The target is a cysteine hydrolase from Alphaproteobacteria.

Target sequence: MNNINAAPSAHDNTALKLLHETRSALLVVDMQVDFCSADGYVASLGLNPAPCRDIVPSLLEFIDGARSNEIPVLWVLANYDDALVPPTFLRRKREAGIDRDCCIPGTDGFEPYGVSPAEGEHQFIKHSYSAFTNPEFEKHLRSTNIETLVFAGVQTNVCIEATLRDAYNRGFHVVVAEDCVASHSPLLHESTLQNVRVLLGNVAPAIDIQSAWQKNIQTHKKEA

Starting nanobody sequence: EVQVVESGGGLVQPGGSLRLSCAASGFTFGFRILRIGWYRQAPGNQHERVAIINFNDRSYYPDSVKGRFTISRDNAKNTGYLQMNSLKSEDTAVYYCATDMSISPKGVQDYWGQGTQVTVSS

In silico complex, binder last:
Amino acid sequence: MNNINAAPSAHDNTALKLLHETRSALLVVDMQVDFCSADGYVASLGLNPAPCRDIVPSLLEFIDGARSNEIPVLWVLANYDDALVPPTFLRRKREAGIDRDCCIPGTDGFEPYGVSPAEGEHQFIKHSYSAFTNPEFEKHLRSTNIETLVFAGVQTNVCIEATLRDAYNRGFHVVVAEDCVASHSPLLHESTLQNVRVLLGNVAPAIDIQSAWQKNIQTHKKEA
Amino acid sequence: EVQVVESGGGLVQPGGSLRLSCAASGFTFGFRILRIGWYRQAPGNQHERVAIINFNDRSYYPDSVKGRFTISRDNAKNTGYLQMNSLKSEDTAVYYCATDMSISPKGVQDYWGQGTQVTVSS
Repeated sequence: MNNINAAPSAHDNTALKLLHETRSALLVVDMQVDFCSADGYVASLGLNPAPCRDIVPSLLEFIDGARSNEIPVLWVLANYDDALVPPTFLRRKREAGIDRDCCIPGTDGFEPYGVSPAEGEHQFIKHSYSAFTNPEFEKHLRSTNIETLVFAGVQTNVCIEATLRDAYNRGFHVVVAEDCVASHSPLLHESTLQNVRVLLGNVAPAIDIQSAWQKNIQTHKKEA
Repeated sequence: EVQVVESGGGLVQPGGSLRLSCAASGFTFGFRILRIGWYRQAPGNQHERVAIINFNDRSYYPDSVKGRFTISRDNAKNTGYLQMNSLKSEDTAVYYCATDMSISPKGVQDYWGQGTQVTVSS
């Protein structure tokens, strides 16, 4: 058995090679007022939204970097209307005594927080944790020949983790931008990142991912 | 240091109008205003949010003021505004401006003004 405690460093060069060799997209998950704002849904549950809102400056730079390198930016937005969520989701909400709705279109809570889609960037609505519960998401990935998903947004241990596990099982390469994902729980955030490093893909700083995208573009321009 | 300062409060008759201003100053390189909100507090009550304008310029209001209050912003001046029309006695409160600011690389911080009194009385 290899030494699992010798997990790869956070700056593993494997993510750089993969991003150079494959067509990737940046996936921005659930950057919405209800998850990130002090007056949003997560805060109303007594949980700390600050780690999630605090990635906004880094995430803005990362999104700009993706756009500058012609990397598709895809957006996932939650809509957790009681009429649309799965029965298991609704049961857990009721058991927790939660009366407040999250992420309802037409309310402030649904709106993007600090970052937003640009013209032409695709958006996918989900009613559960994984973006793959929206069948149009995988259909879009296949039709545009995306091979690698680069994950940013919130929450690392919930919607990010659910989506990246589905991506892995469906044959997509997984890269997580470690300084552009967050959770209200630092322990669960770090646990997710460690599981990715060991089993599911790569974790790297956003600046290293951007560097790999720049090299990919330069190579393609020379060959054209 | 970044500061937020309200102005434009005062005494007005029922049915009248006031325009509040919320000016942000003390800028450092790499900052961005994400949200501007107006809150009010009457004696003995909790803060009530009466308007919010988001990064994408979409705005939201509670039913108690919808159609009467309008929030706007001028990004070039880093200033938000609250136009209050058809004022009622129940609108009497101290009005606070609050902003969420992204400050690279530190994250996001909330800044609140000192409040401005609005009194609606005949």

All structures and binding outcomes here are predictions from modeled complexes, not measurements.

## Step 1: S102I

Under S102I, the interface is predicted to become stronger than in the starting design. In the binder's CDR3, Ser102 only grazes the target's helical residues Val56, Pro57 and Leu60, whereas Ile102 rests against Pro57. A larger nonpolar side chain plausibly suits the proline ring, although binder Tyr60 loses contact with target Gly106. This variant becomes the reference, the best design so far, on which the next change is made.

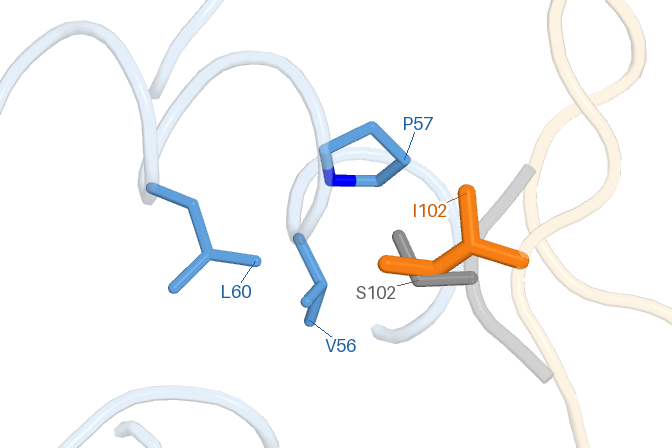
S102I, with the old side chain in gray, the new one in orange, and target Val56, Pro57 and Leu60 in blue. Throughout, dashed lines are the polar contacts of just the one model drawn; the text follows the consensus of the predictions, so the two can differ.

## Step 2: F55A

Relative to the reference, F55A reduces predicted binding. Phe55 in CDR2 lies along the target loop from Pro112 to Ser116, where alanine keeps no stable contact. Hydrogen bonds also shift elsewhere: some form, while others disappear, including that from binder Asn54 to target Asp108. The cost may therefore be partly indirect. Phe55 stays.

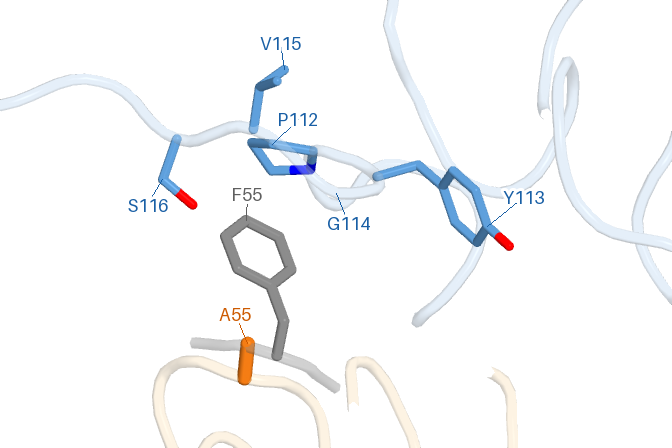
F55A beside target Pro112 through Ser116.

## Step 3: F55K

Given F55K, the variant is expected to fall far short of the reference. Lysine retains only Gly114 of that target loop, and binder Asn54 again loses its bond to target Asp108. Since lysine fares worse than alanine, its charge may be poorly accommodated here. The change is dropped.

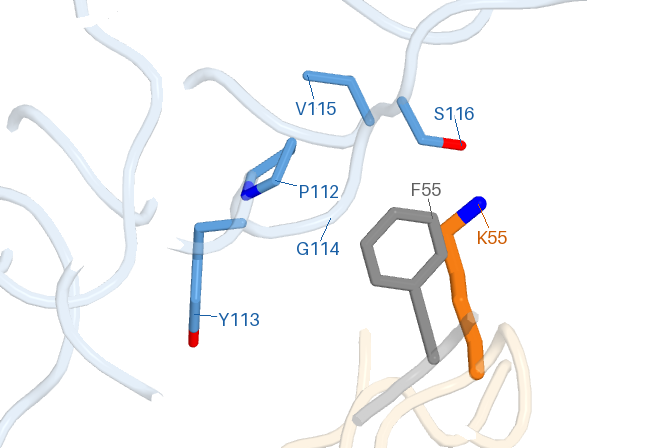
F55K with the target loop from Pro112 to Ser116.

## Step 4: G107K

Where G107K is made, predicted affinity climbs. Both glycine and lysine at this CDR3 position merely brush target Asp54 and Pro57, but binder Val108 gains packing against Pro57. A shift of the loop or a longer-range attraction to Asp54 could contribute, though no salt bridge appears. Lys107 joins Ile102 in the reference.

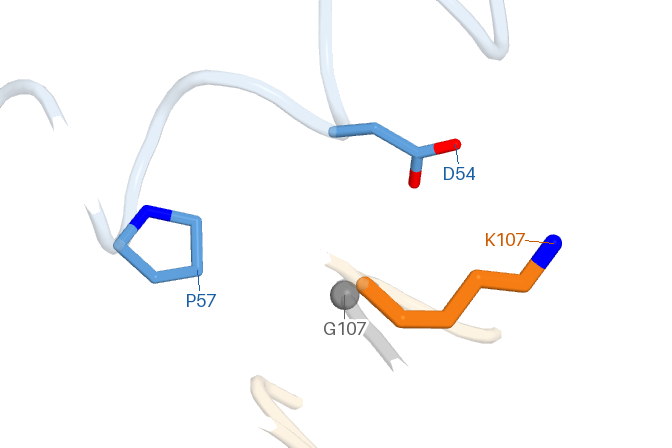
G107K near target Asp54 and Pro57.

## Step 5: D100L

With D100L, the modeled interface becomes far weaker. Asp100 in CDR3 hydrogen-bonds to target Tyr113, which a leucine side chain cannot do. The variant cannot be placed reliably on the target, so blaming that lost bond remains an inference. The reference is unchanged.

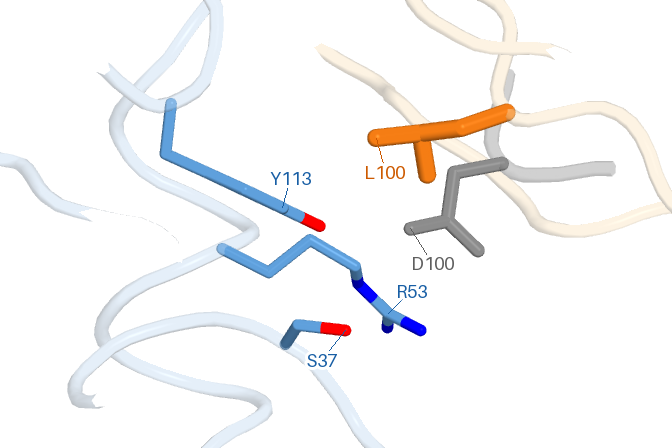
D100L with target Ser37, Arg53 and Tyr113.

## Step 6: R58K

R58K does essentially nothing to predicted binding. In CDR2, lysine reproduces both the packing and the salt bridge of Arg58 with target Glu111, suggesting that either positive side chain serves. The reference keeps Arg58.

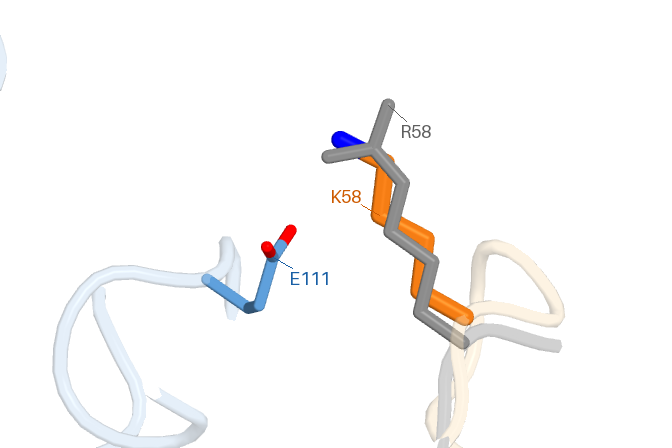
R58K beside target Glu111.

## Step 7: K106R

The K106R variant is expected to bind about as well as the reference. Either side chain at this CDR3 position only skims target Asp54 and Pro57, and arginine adds just a glancing approach to target Asp179. The charge is the same and no firm contact forms. Lys106 stays.

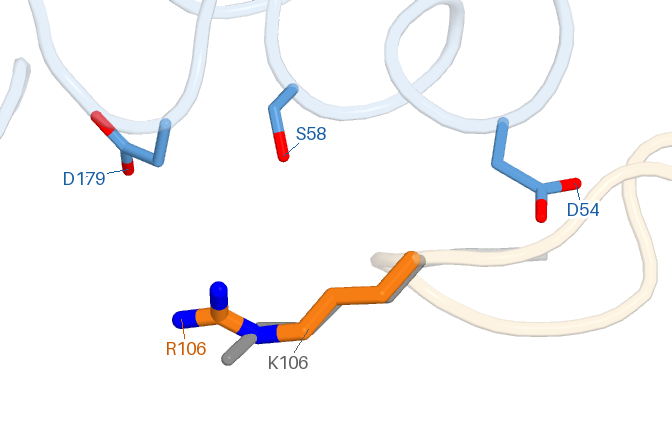
K106R with target Asp54, Ser58 and Asp179.

## Step 8: R35N

With R35N, computed affinity slips. Arg35 in CDR1 lies against target Val33 and Tyr113 and forms salt bridges with target Asp39 and Asp108. The short, neutral asparagine loses those bridges and hardly reaches Tyr113. Binder Asn54 and Asn56 also lose hydrogen bonds, and broader packing by binder Phe55 does not compensate. Reach and charge probably both matter, and Arg35 is retained.

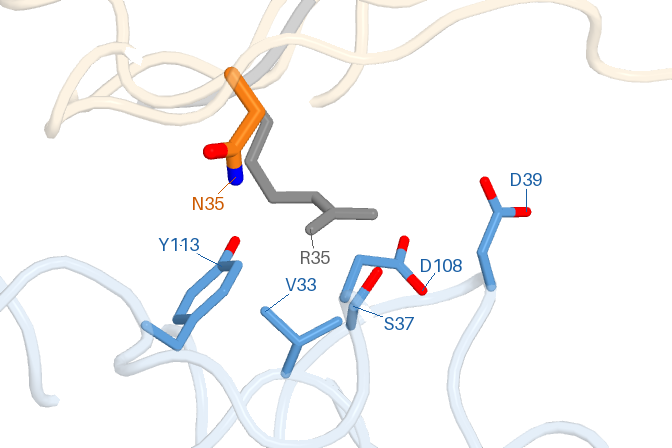
R35N among target Val33, Ser37, Asp39, Asp108 and Tyr113.

## Step 9: V108I

Under V108I, the interface is predicted to weaken. Val108 in CDR3 sits against target Arg53 and Pro57 and makes a backbone hydrogen bond to target Asp54. Isoleucine keeps all this, adding a backbone bond to Arg53 and packing with target Val56. These contacts do not explain the loss, and they show that a longer contact list need not mean a better design. Val108 stays.

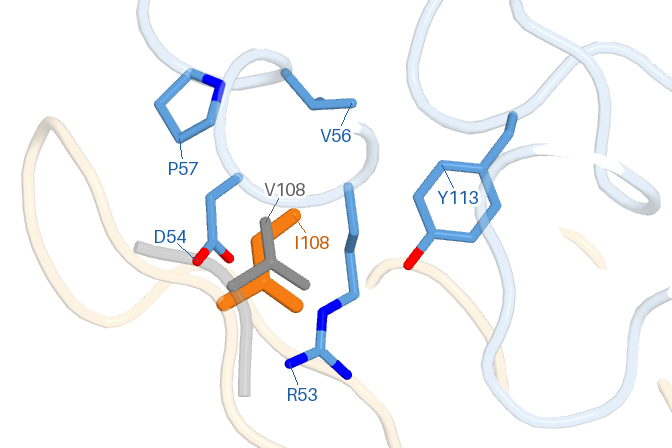
V108I with target Arg53, Asp54, Val56, Pro57 and Tyr113.

## Step 10: S104T

The effect of S104T on predicted binding is negligible. Serine and threonine at this CDR3 position both have only marginal contact with target Pro57, so the added methyl group appears to have little to act on. The change is not carried forward.

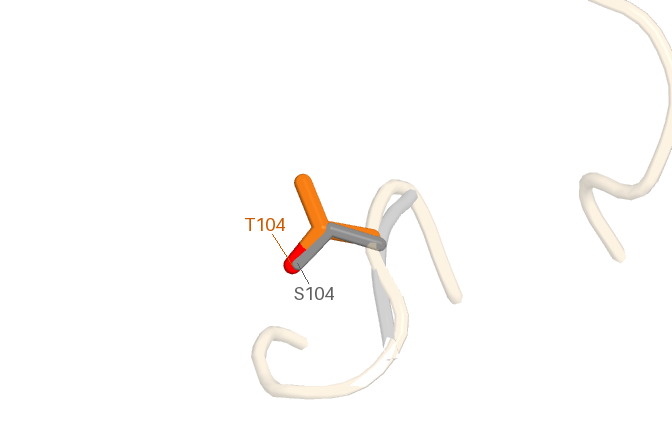
S104T, with no target residue close enough to be drawn.

## Step 11: R58D

Given R58D, the variant is expected to bind less well than the reference. The binder's salt bridge to target Glu111 gives way to a close pair of negative charges. Together with the tolerated lysine, this points to a preference for positive charge at binder position 58. Arg58 remains.

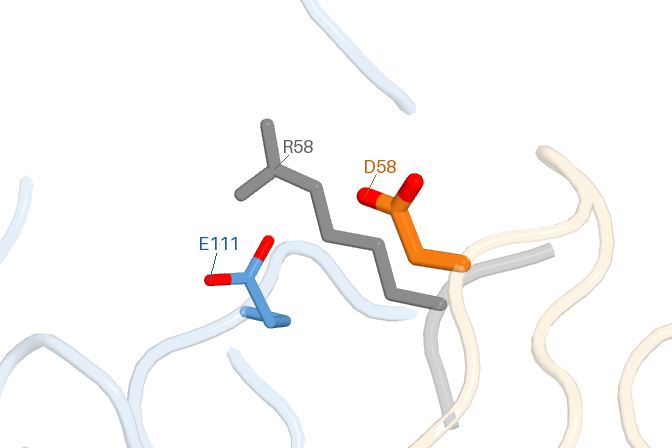
R58D beside target Glu111.

## Step 12: L34Q

Where L34Q is made, modeled affinity falls. Leu34 in CDR1 nestles against target Val56, Tyr113 and Gly114, while glutamine makes only faint contact with Val56 and Gly114. A polar amide seems a poor match for this largely nonpolar patch, even though binder Phe55 gains contacts nearby. Leu34 is kept.

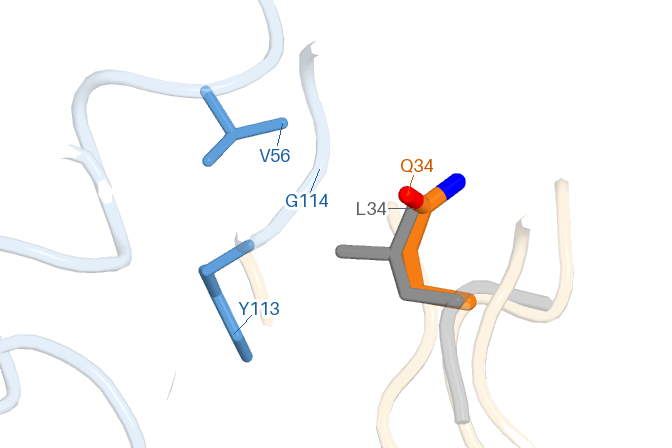
L34Q with target Val56, Tyr113 and Gly114.

## Step 13: D100E

With D100E, the computed interface becomes stronger. Glutamate preserves the charge and the hydrogen bond to target Tyr113, packs against that tyrosine, and adds a hydrogen bond to target Ser37. Its extra methylene group presumably supplies the reach. Binder Phe55 also gains contact with target Pro112, Tyr113 and Ser116, but it does so in the weaker R35N and L34Q variants too. Glu100 enters the reference.

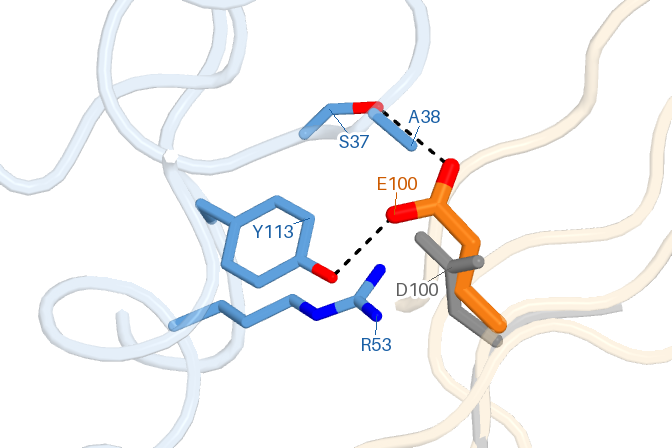
D100E among target Ser37, Ala38, Arg53 and Tyr113.

## Step 14: F55S

Relative to the new reference, F55S leaves predicted binding essentially unchanged. Serine gives up the packing along target Pro112 to Ser116 and scarcely meets Gly114, so the contacts do not explain the tie. Alanine's loss comes in an earlier reference lacking Lys107 and Glu100, so either the background or serine's hydroxyl could account for the difference. Phe55 stays.

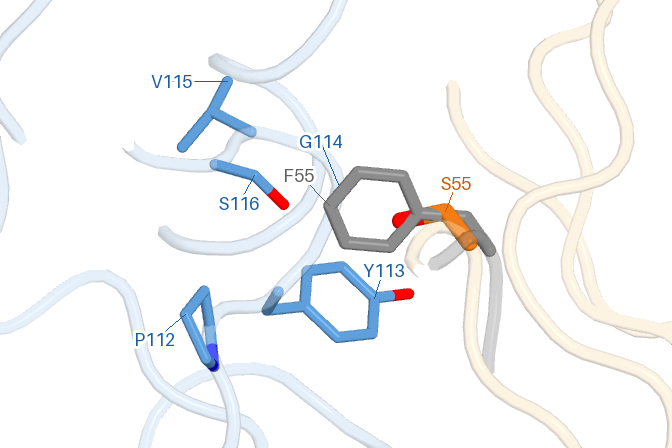
F55S beside target Pro112 through Ser116.

## Step 15: F55Y

The F55Y variant is expected to roughly equal the reference. Tyrosine keeps an aromatic ring but rests only on target Gly114. As with serine, broad contact with this loop appears dispensable in the present background. The reference is unchanged.

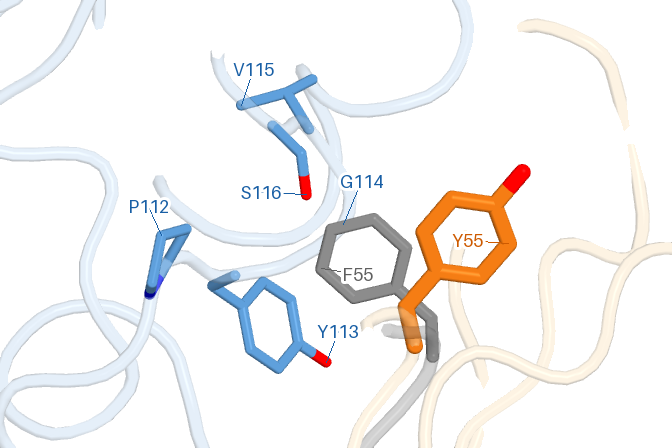
F55Y with the target loop from Pro112 to Ser116.

## Step 16: E100Y

Where E100Y is made, predicted affinity drops sharply. The binder gives up the carboxylate that bonds to target Ser37 and Tyr113, and no dependable model of the complex emerges. Tyrosine can form hydrogen bonds, but its bulky, uncharged ring is probably a poor substitute for an acid. Glu100 is retained.

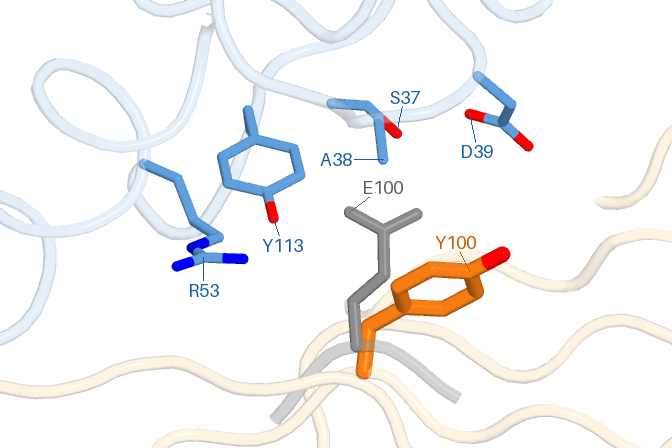
E100Y with target Ser37, Ala38, Asp39, Arg53 and Tyr113.

## The final design

The best design is S102I+G107K+D100E. It is predicted to bind far better than the start, and its interface is modeled with confidence.

Final sequence: EVQVVESGGGLVQPGGSLRLSCAASGFTFGFRILRIGWYRQAPGNQHERVAIINFNDRSYYPDSVKGRFTISRDNAKNTGYLQMNSLKSEDTAVYYCATEMIISPKKVQDYWGQGTQVTVSS

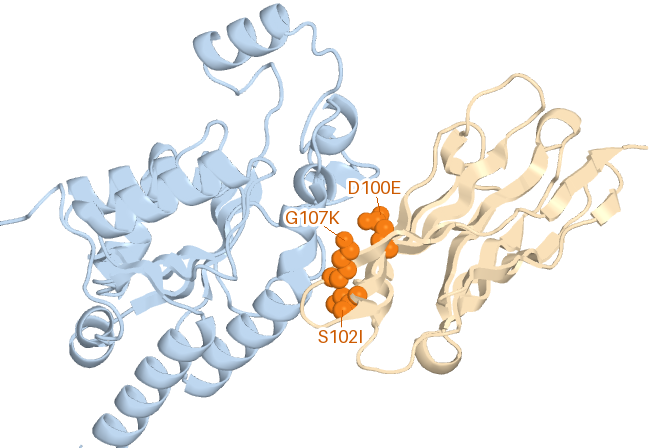
The whole final complex, with the target in pale blue, the binder in pale orange, and side chains that differ from the start as orange spheres.

## What this target wants

The predictions favor positive side chains facing the target's acidic loops: binder Arg35 near target Asp108, and arginine or lysine at binder position 58 against target Glu111. They favor an acid at binder position 100, preferably glutamate, which reaches both Ser37 and Tyr113 on the target. Nonpolar packing comes from binder Leu34 against target Tyr113 and Gly114, and from binder Ile102 and Val108 against the target helix bearing Arg53 and Pro57. Lysine is preferred to glycine at binder position 107, despite little direct contact.

Other contacts support the final model but are not tested by any change. Binder Arg49 forms salt bridges with target Asp39 and Asp108, binder Asp110 pairs with target Arg53, and binder Tyr39, Asn54, Asn56 and Tyr60 hydrogen-bond to the acidic loops.

On the binder, the predictions disfavor leucine or tyrosine at 100 and lysine at 55 most strongly, followed by glutamine at 34, asparagine at 35, alanine at 55, aspartate at 58 and isoleucine at 108. They tolerate conservative changes at 104 and 106 and, in the final background, serine or tyrosine at 55.